# Nanobody substitutions against a Holophagaceae Fe/B12-binding domain protein

A leucine at the very end of a helix, just past a pair of glutamates, marks this site on the Fe/B12 periplasmic-binding domain-containing protein from Holophagaceae. The binder was a nanobody (VHH). All structures and effects described here were computed, and none was measured.

Target sequence: MQIARTGSREISITGNIKTTDDYLAIRRMAQDLVEEGVTAITFLIDASLSMPSSVIGYFVKLVKRDKIALRMVIEDPRLLELLEELGLKDAFGAVGKTA

Starting nanobody: QVQLVESGGGLVQAGGSLRLSCAASGRGFSIFMAGWFRQAPGKERDIVAAIRWDGGRTYYADSVKGRFTISRDNAKNTVYLQMNSLKPEDTAVYYCNALLVEYGTDEFEDSWGQGTQVTVSS

The predicted pose of the binder on its target:
């Protein structure tokens, strides 16, 4: 997985989100934005097929505890389906980029 | 201090069935979601199935849809994986995972079992 800050409130993720190191990298970059005082974060997720429970839990914390408005632009329909079937699509603001 | 204890793994012939169980023990938490992951030799852990504790929504990986069923028993804090029509490619260590919410703090914590070996012979 690679992760980069691509805007003042935007984070881009390439590759599969699978490992503990992936979770830690996502958490650190998103927490930096939270500490800067943003109230909304957009994630661009271009290739991941799934998402670990640690990352899901962190995103739920962002929405519920930190009151961050999340948007996720998801390229792979398998990840979007995972979030939709678990009832997390609306909470995470998840949308597909292309069908 | 939550422990996940898996059981039900083993050796089975192709076409056979196994039922995995995972019990969450401890106090001071509720379960947000639970699931099963598997890791074949030389590969990373991949999701197999997941279930939301509230409402019981489920997710299945494409490779197991129609063959595996995840379920939960709220009274026992236990998640199950019924595995039918097993194939050699299902051979892996199966890990229970739970996303927990700690009472009082509302902190999320993910917890993992030790894993149970499932071997499907041809």
């Amino acid at each position: 997985m690679q992760i980069a800050r691509t805007g003042s409130r935007e984070i881009s993720i390439t590759g599969n989100i699978k490992t503990t190191d992936d979770y830690l990298a996502i958490r650190r970059m998103a927490q930096d934005l939270v500490e800067e005082g943003v109230t909304a974060i957009t994630f661009l997720i271009d290739a991941s097929l799934s998402m670990p429970s640690s990352v899901i839990g962190y995103f739920v914390k962002l929405v519920k505890r930190d009151k961050i408005a999340l948007r996720m632009v998801i390229e792979d329909p398998r990840l979007l389906e995972l979030l939709e079937e678990l009832g997390l699509k609306d909470a995470f603001g998840a949308v597909g980029k292309t069908a | 201090q939550v422990q996940l204890v898996e059981s039900g793994g083993g050796l089975v012939q192709a076409g056979g069935s196994l039922r995995l169980s995972c019990a969450a023990s401890g106090r001071g938490f509720s379960i947000f979601m639970a699931g099963w992951f598997r890791q074949a030799p030389g590969k990373e852990r991949d999701i197999v199935a997941a279930i939301r504790w509230d409402g019981g929504r489920t997710y299945y990986a494409d490779s197991v849809k129609g063959r595996f069923t995840i379920s939960r028993d709220n009274a026992k804090n236990t998640v199950y994986l019924q595995m039918n029509s097993l194939k050699p490619e299902d051979t892996a260590v199966y890990y229970c995972n739970a996303l927990l919410v700690e009472y009082g703090t509302d902190e999320f914590e993910d917890s993992w079992g030790q894993g149970t070996q499932v071997t499907v012979s041809s």

Numbering is sequential along each chain, without an antibody scheme. Substitutions were always in the nanobody. Each round was built on and compared with the reference, the best design up to that point.

## Round 1

Phe32Leu/Arg57Tyr altered CDR1 and CDR2. Phe32 had rested on target Val60 and Leu88, while Arg57 had hydrogen-bonded to the target's Glu84 backbone and lain along Glu85, Leu86 and Gly87. The predicted verdict for binding was severe impairment. No reliable complex emerged. Losing an aromatic ring, or a positive charge beside the glutamates, could have been responsible.

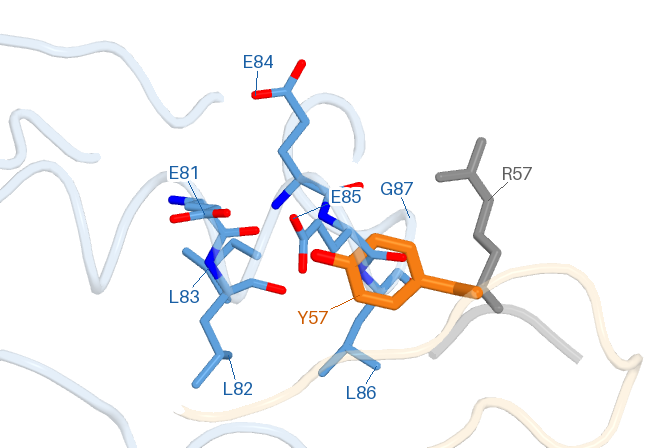
Arg57Tyr laid onto the earlier pose near target Glu84 to Gly87, with the old side chain gray, the new one orange and target residues blue. Dashes in these pictures mark polar contacts in a single prediction; the text follows the consensus of the predictions, so the two can differ.

## Round 2

Arg52Trp/Arg57Ile replaced two CDR2 arginines. Arg52 had touched target Leu86 and hydrogen-bonded to its backbone, as Arg57 had to that of Glu84. The modelled complex was likely far looser than with the reference, and its pose was uncertain. Exposed carbonyls at a helix end favor positive hydrogen-bond donors, which may explain the loss.

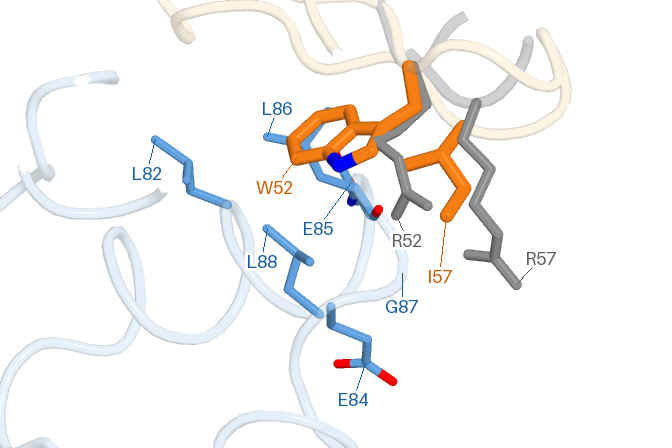
Arg52Trp/Arg57Ile overlaid on the earlier pose beside target Glu84 to Leu88.

## Round 3

Tyr59Leu/Asp110Ser changed CDR2's Tyr59, which had covered target Leu82, Glu85 and Leu86, and CDR3's Asp110, which had touched target Ser54. In the model, the pair left the nanobody much worse at binding, with no dependable placement. Both replacements were smaller, and either might have left a gap.

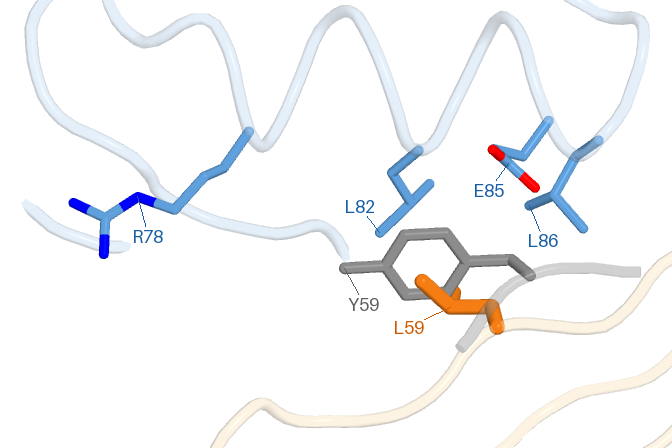
Tyr59Leu near target Leu82, Glu85 and Leu86.

## Round 4

Tyr59Asn/Glu107Asn exchanged the ring over target Leu82 and Leu86, along with a CDR3 glutamate salt-bridged to target Arg65. The prediction was that this probably impaired binding greatly. The contacts could not be resolved, but a small polar amide would be expected to cover leucines poorly, and it could not preserve the salt bridge.

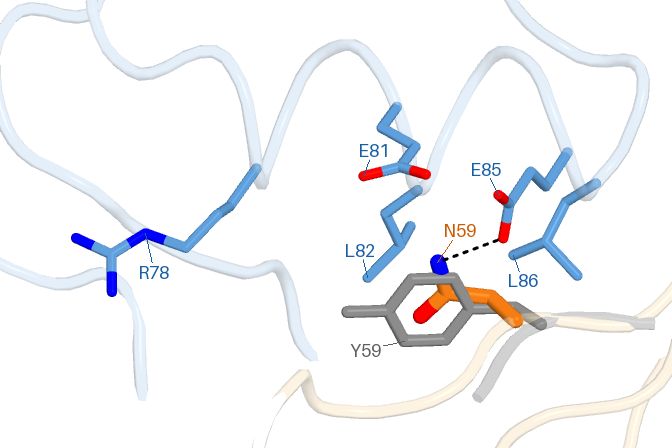
Tyr59Asn facing target Leu82, Glu85 and Leu86.

## Round 5

Arg52Tyr/Glu107Gly replaced the arginine bonded to target Leu86's backbone and the glutamate paired with target Arg65. As a result, much predicted affinity was lost, and no trustworthy arrangement was found. Both polar links may have broken, though their costs could not be separated.

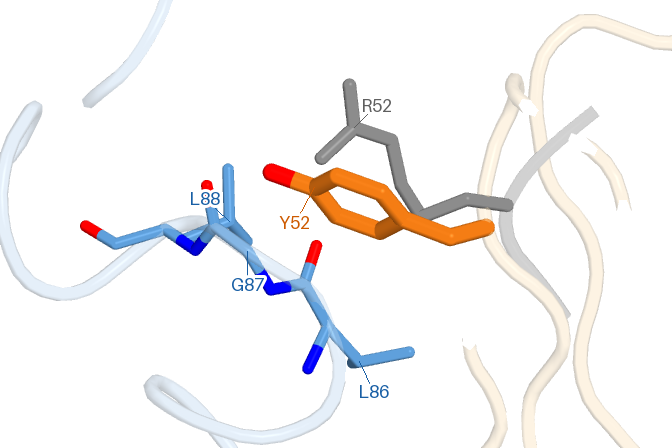
Arg52Tyr superimposed on the earlier pose by target Leu86, Gly87 and Leu88.

## Round 6

Arg52Glu/Asn97Asp changed the hydrogen-bond partners of the target's Leu86 backbone and Ser53, the latter in CDR3. With these introduced, the computed verdict was a major impairment. The model could not settle on a complex. Glutamate cannot ordinarily donate to a carbonyl, and the acidic helix end may also have repelled it.

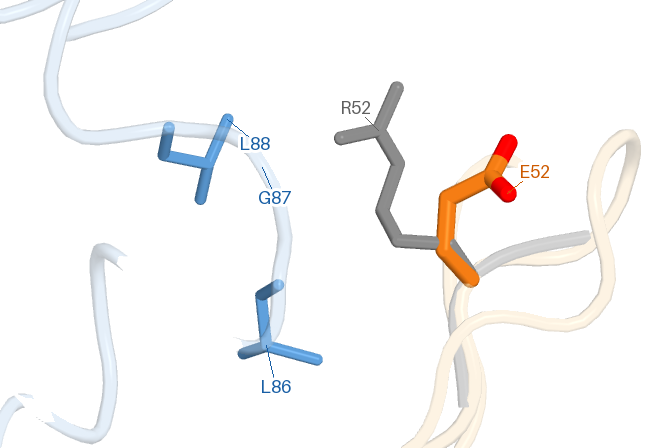
Arg52Glu set onto the earlier pose next to target Leu86 and Gly87.

## Round 7

Ala50Gly/Arg52Leu involved two CDR2 residues that had both touched target Leu86. The predicted complex was likely much looser than with the reference, with no credible pose. Glycine removed a methyl group and leucine offered no side-chain hydrogen bond, so the hold on Leu86 may have weakened in both ways.

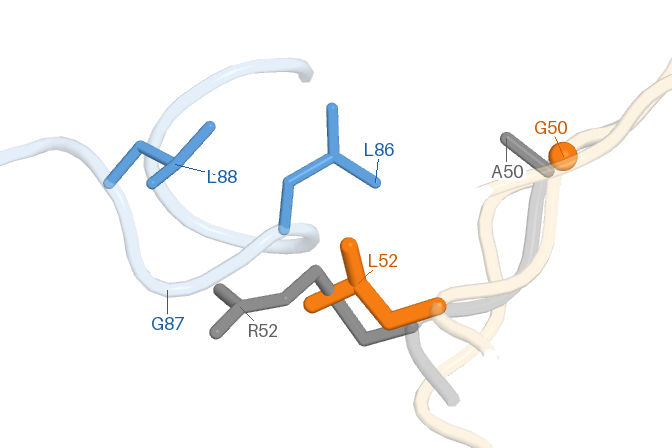
Ala50Gly/Arg52Leu around target Leu86.

## Round 8

Phe32Trp/Arg57Lys changed the ring on target Val60 and Leu88 and the arginine running along target Glu84 to Gly87. In the model, the nanobody appeared better at binding, and this variant became the reference.

Trp32 kept the old ring's partners. Lys57 still touched target Leu86 and Gly87 but gave up the Glu84 hydrogen bond and the Glu85 contact. Nanobody Met33 gained contact with target Ser53 and Leu86, and nanobody Arg45 formed a backbone hydrogen bond with target Lys18. Preserving aromatic character and positive charge plausibly let the interface settle more closely, though neither substitution was tested alone.

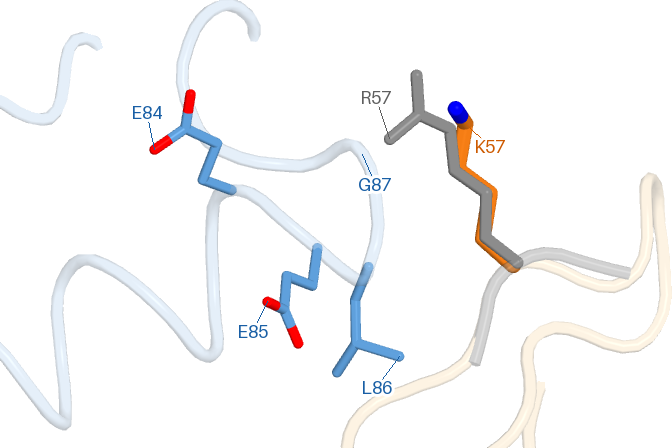
Arg57Lys alongside target Glu84 to Gly87.

## Round 9

Lys57His/Tyr59Val altered the lysine on target Leu86 and Gly87 and the tyrosine then spanning target Glu81, Leu82, Glu85 and Leu86. By the prediction, this probably harmed binding badly.

His57 kept the same partners, and Val59 lost only Glu81. However, nanobody Ala50 left target Leu86, and target Lys18 lost its bonds to nanobody Arg45 and Asp46. The shorter side chains seemed to unsettle the wider interface, reaching into the framework.

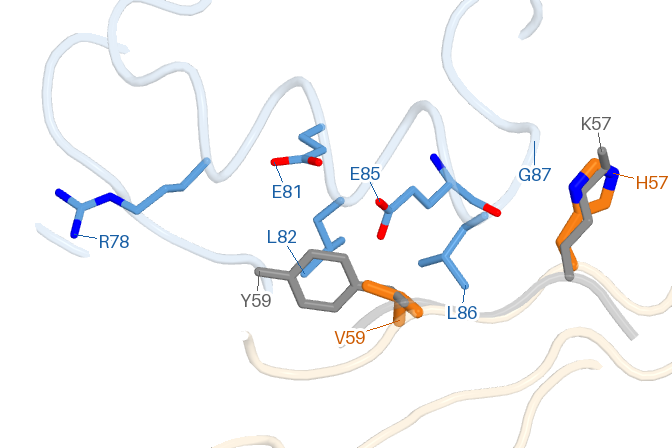
Lys57His/Tyr59Val against target Glu81, Leu82 and Glu85 to Gly87.

## Round 10

Thr105Trp/Phe108Leu/Asp110Ser lay wholly in CDR3. Thr105 had grazed target Arg65, Phe108 had met target Gly57 and Val60, and Asp110 had touched target Ser54. Predicted affinity fell steeply, and no reliable pose remained to explain why. Asp110Ser was shared with round 3, making it a suspect without isolating it.

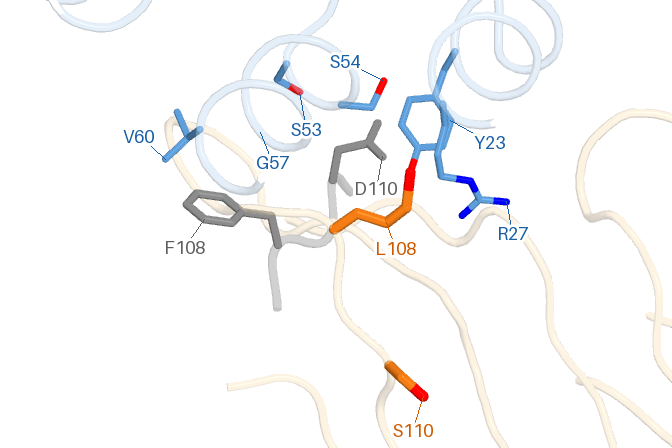
Phe108Leu/Asp110Ser near target Ser54, Gly57 and Val60.

## Round 11

Trp32Tyr/Asp106Ser changed the ring on target Val60 and Leu88 and a CDR3 aspartate with no consistent target contact. The predicted verdict was a large improvement, and the variant became the reference.

The pose shifted. Tyr32 lay on target Gly57 and Val60, and Ser106 made a backbone hydrogen bond with target Arg65. Nanobody Met33 reached target Gly57, while the backbones of nanobody Ala34 and Gly35 bonded to target Ser53. In exchange, nanobody Asp46, Lys57 and Asn97 lost their links to target Lys18, Gly87 and Ser53, respectively. A ring smaller than tryptophan may have let CDR1 approach the flat spot at the target's glycine, but Ser106 could equally have driven the shift.

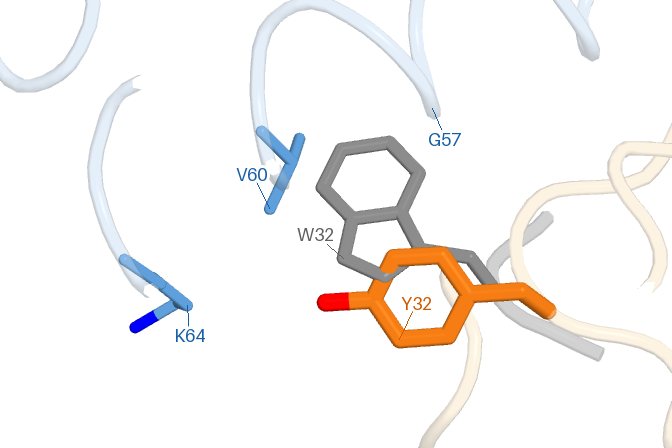
Trp32Tyr by target Gly57, Val60 and Lys64, with the old binder laid onto the new pose.

## Round 12

Gly35Glu/Ala50Pro/Leu99Ile touched every CDR. Gly35's backbone had bonded to target Ser53, Ala50 had met target Leu86, and Leu99 had nestled against target Tyr23, Ser54 and Gly57. The modelled complex was likely far looser than with the reference and could not be placed with confidence. Glutamate may have crowded the close approach to Ser53, or proline may have distorted its strand.

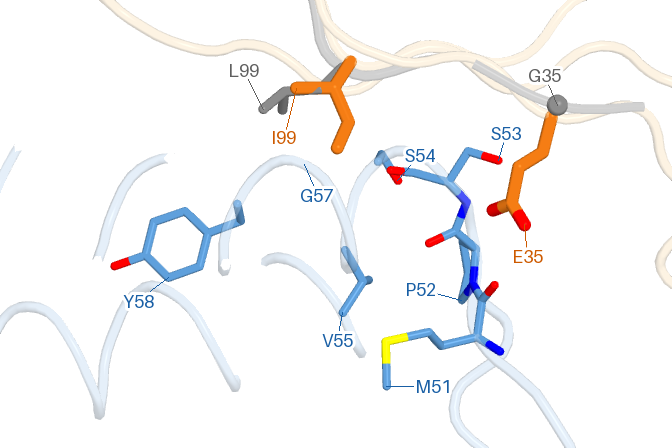
Gly35Glu/Leu99Ile overlaid on the earlier pose near target Ser53, Ser54 and Gly57.

## Round 13

Arg52Thr/Asp110Met replaced the arginine bonded to target Leu86 and an aspartate that, in the shifted pose, had hydrogen-bonded to target Thr20 and Ser54 and touched Tyr23. The nanobody appeared much worse at binding in the model, with no convincing complex. Threonine was probably too short to reach the helix end, and methionine was a poor partner for hydroxyl groups.

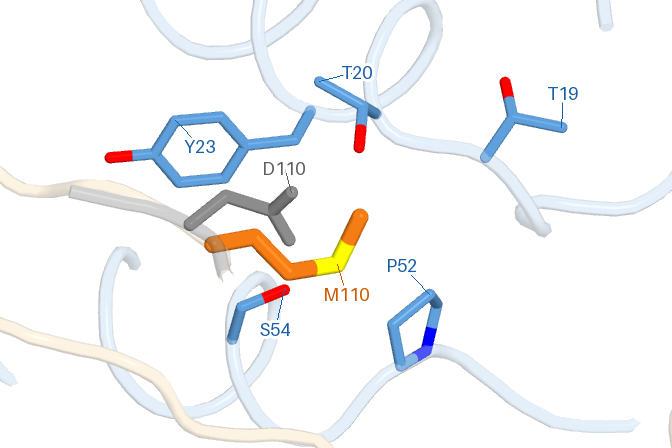
Asp110Met placed on the earlier pose among target Thr20, Tyr23 and Ser54.

## Round 14

Gly35Ala/Ala50Trp/Ser106Asn changed small residues that had contacted target Ser53, Leu86 and Arg65, respectively. The computation indicated that this probably impaired binding severely, and it left the pose undetermined. All three replacements added bulk, so crowding was a plausible cause, especially from tryptophan.

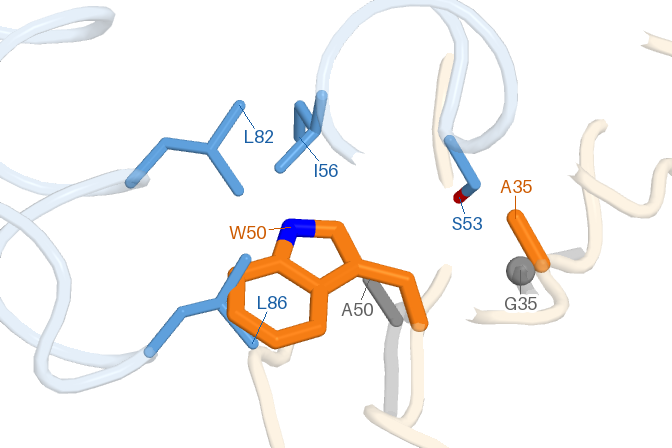
Gly35Ala/Ala50Trp laid onto the earlier pose near target Ser53, Ile56, Leu82 and Leu86.

## Round 15

Trp53Ile/Asp110Ile exchanged a CDR2 ring against target Val60 and Lys64 and the aspartate bonded to target Thr20 and Ser54. A great deal of predicted affinity was lost, and no dependable complex formed. Isoleucine could supply neither the broad ring surface nor the hydrogen bonds, and either loss may have mattered.

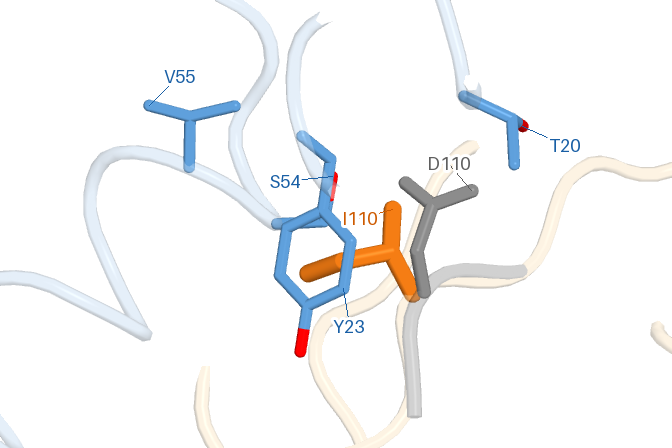
Asp110Ile superimposed on the earlier pose by target Thr20, Tyr23 and Ser54.

## Round 16

Val101Glu/Tyr103Pro/Phe108Leu reworked CDR3. Val101 and Tyr103 had made no lasting target contact, while Phe108 had leaned on target Lys61 and Arg65 and made a backbone hydrogen bond with target Arg27. The predicted verdict was improvement, and the variant became the reference.

Glu101 formed a salt bridge with target Lys61, which nanobody Tyr32 now also touched. Leu108 kept the phenylalanine's contacts, and Pro103 stayed clear of the target. An acid facing this basic patch was the most visible explanation, although proline might also have steadied the loop.

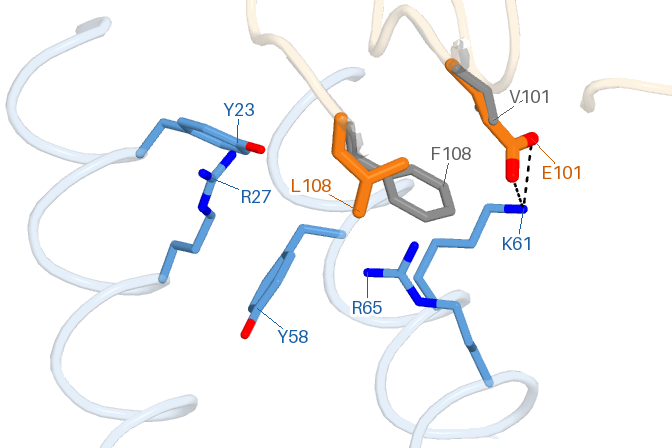
Val101Glu/Phe108Leu near target Arg27, Lys61 and Arg65.

## Round 17

Leu108Phe/Asp110Ala changed the leucine contacting target Arg27, Lys61 and Arg65 and the aspartate bonded to target Thr20 and Ser54. The modelled complex was likely looser than with the reference.

Phe108 still touched Lys61 and Arg65 but lacked the Arg27 bond, and Ala110 reached only target Tyr23. Nanobody Glu101 switched from Lys61 to Arg65, while nanobody Tyr32 lost target Gly57 and Lys61. Phe108 had made the Arg27 bond before, so losing the aspartate's anchor may have been what let CDR3 slip.

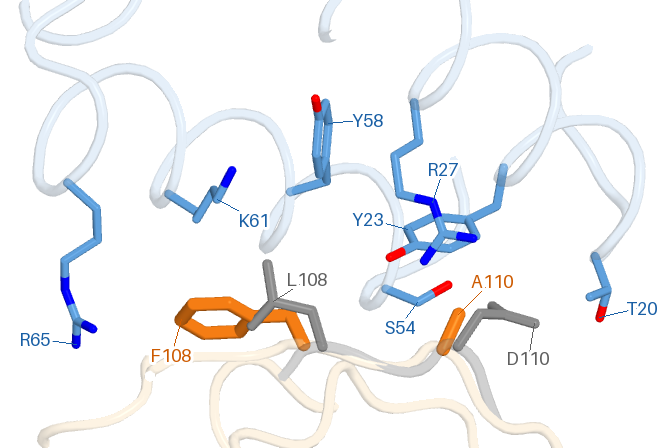
Leu108Phe/Asp110Ala with target Thr20, Tyr23, Arg27, Ser54, Lys61 and Arg65.

## Round 18

Tyr59Asn/Leu99Phe altered the ring over target Leu82, Glu85 and Leu86 and the leucine against target Tyr23, Ser54 and Gly57. In the model, this left the nanobody far worse at binding, without a reliable pose. Asparagine may have uncovered the target's leucines, and phenylalanine may have been too large for its niche.

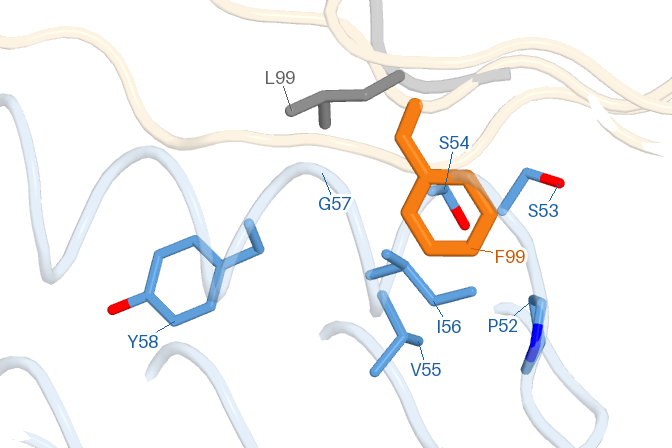
Leu99Phe overlaid on the earlier pose along target Ser53 to Tyr58.

## Round 19

Tyr32Glu/Lys57Ile replaced the ring on target Gly57, Val60 and Lys61 and the lysine on target Leu86. According to the prediction, this probably weakened binding drastically. No credible arrangement emerged. The pair put a charge on a largely nonpolar patch and removed one near the acidic helix end, and either could have been costly.

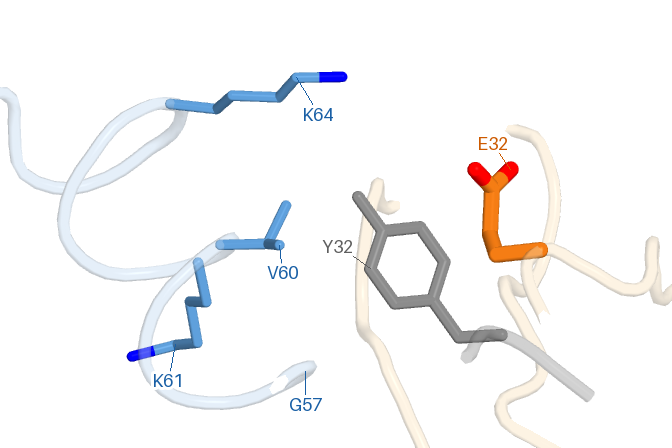
Tyr32Glu beside target Gly57, Val60, Lys61 and Lys64.

## The resulting design

The best design came from round 16 and carried Phe32Tyr/Arg57Lys/Val101Glu/Tyr103Pro/Asp106Ser/Phe108Leu. It was predicted to bind far better than the starting nanobody, with a confidently modelled interface.

Final nanobody: QVQLVESGGGLVQAGGSLRLSCAASGRGFSIYMAGWFRQAPGKERDIVAAIRWDGGKTYYADSVKGRFTISRDNAKNTVYLQMNSLKPEDTAVYYCNALLEEPGTSELEDSWGQGTQVTVSS

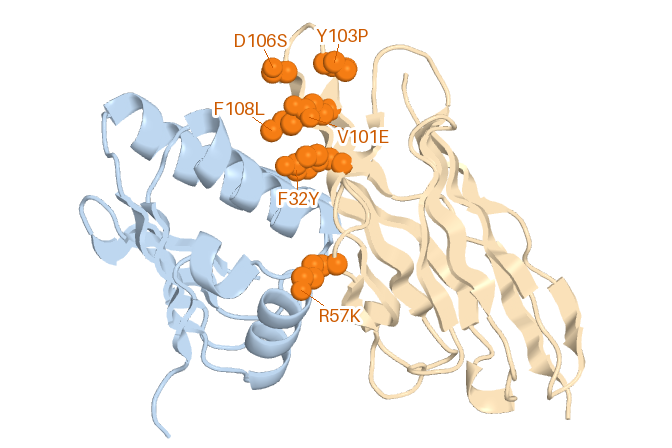
The whole final complex, with the target pale blue, the nanobody pale orange and side chains that differ from the start as orange spheres.

## What the predictions favor

Substitutions always came in groups, so these preferences are inferences. Around target Leu86, the predictions favored nanobody Arg52 bonding to the backbone, a long basic residue at 57, a small Ala50 and the broad ring of Tyr59. Every variant replacing Arg52 or Tyr59 fared far worse.

Along the target helix from Ser53 to Lys61, they favored an aromatic at nanobody position 32, with tyrosine in the best design, alongside Gly35, Trp53 and Leu99. Nanobody Asp110 suited the hydroxyls of target Thr20 and Ser54, and no variant replacing it kept pace. The basic patch of target Arg27, Lys61 and Arg65 accommodated nanobody Glu101, backbone bonds from Ser106 and Leu108, and Leu108's nonpolar side chain.

The predictions argued against adding bulk at nanobody positions 35 and 50, removing the rings at 32 or 59, and stripping charge from 52, 57 or 110. Gains came in variants that combined conservative exchanges at existing contacts or paired them with changes to CDR3 residues that had not yet engaged the target.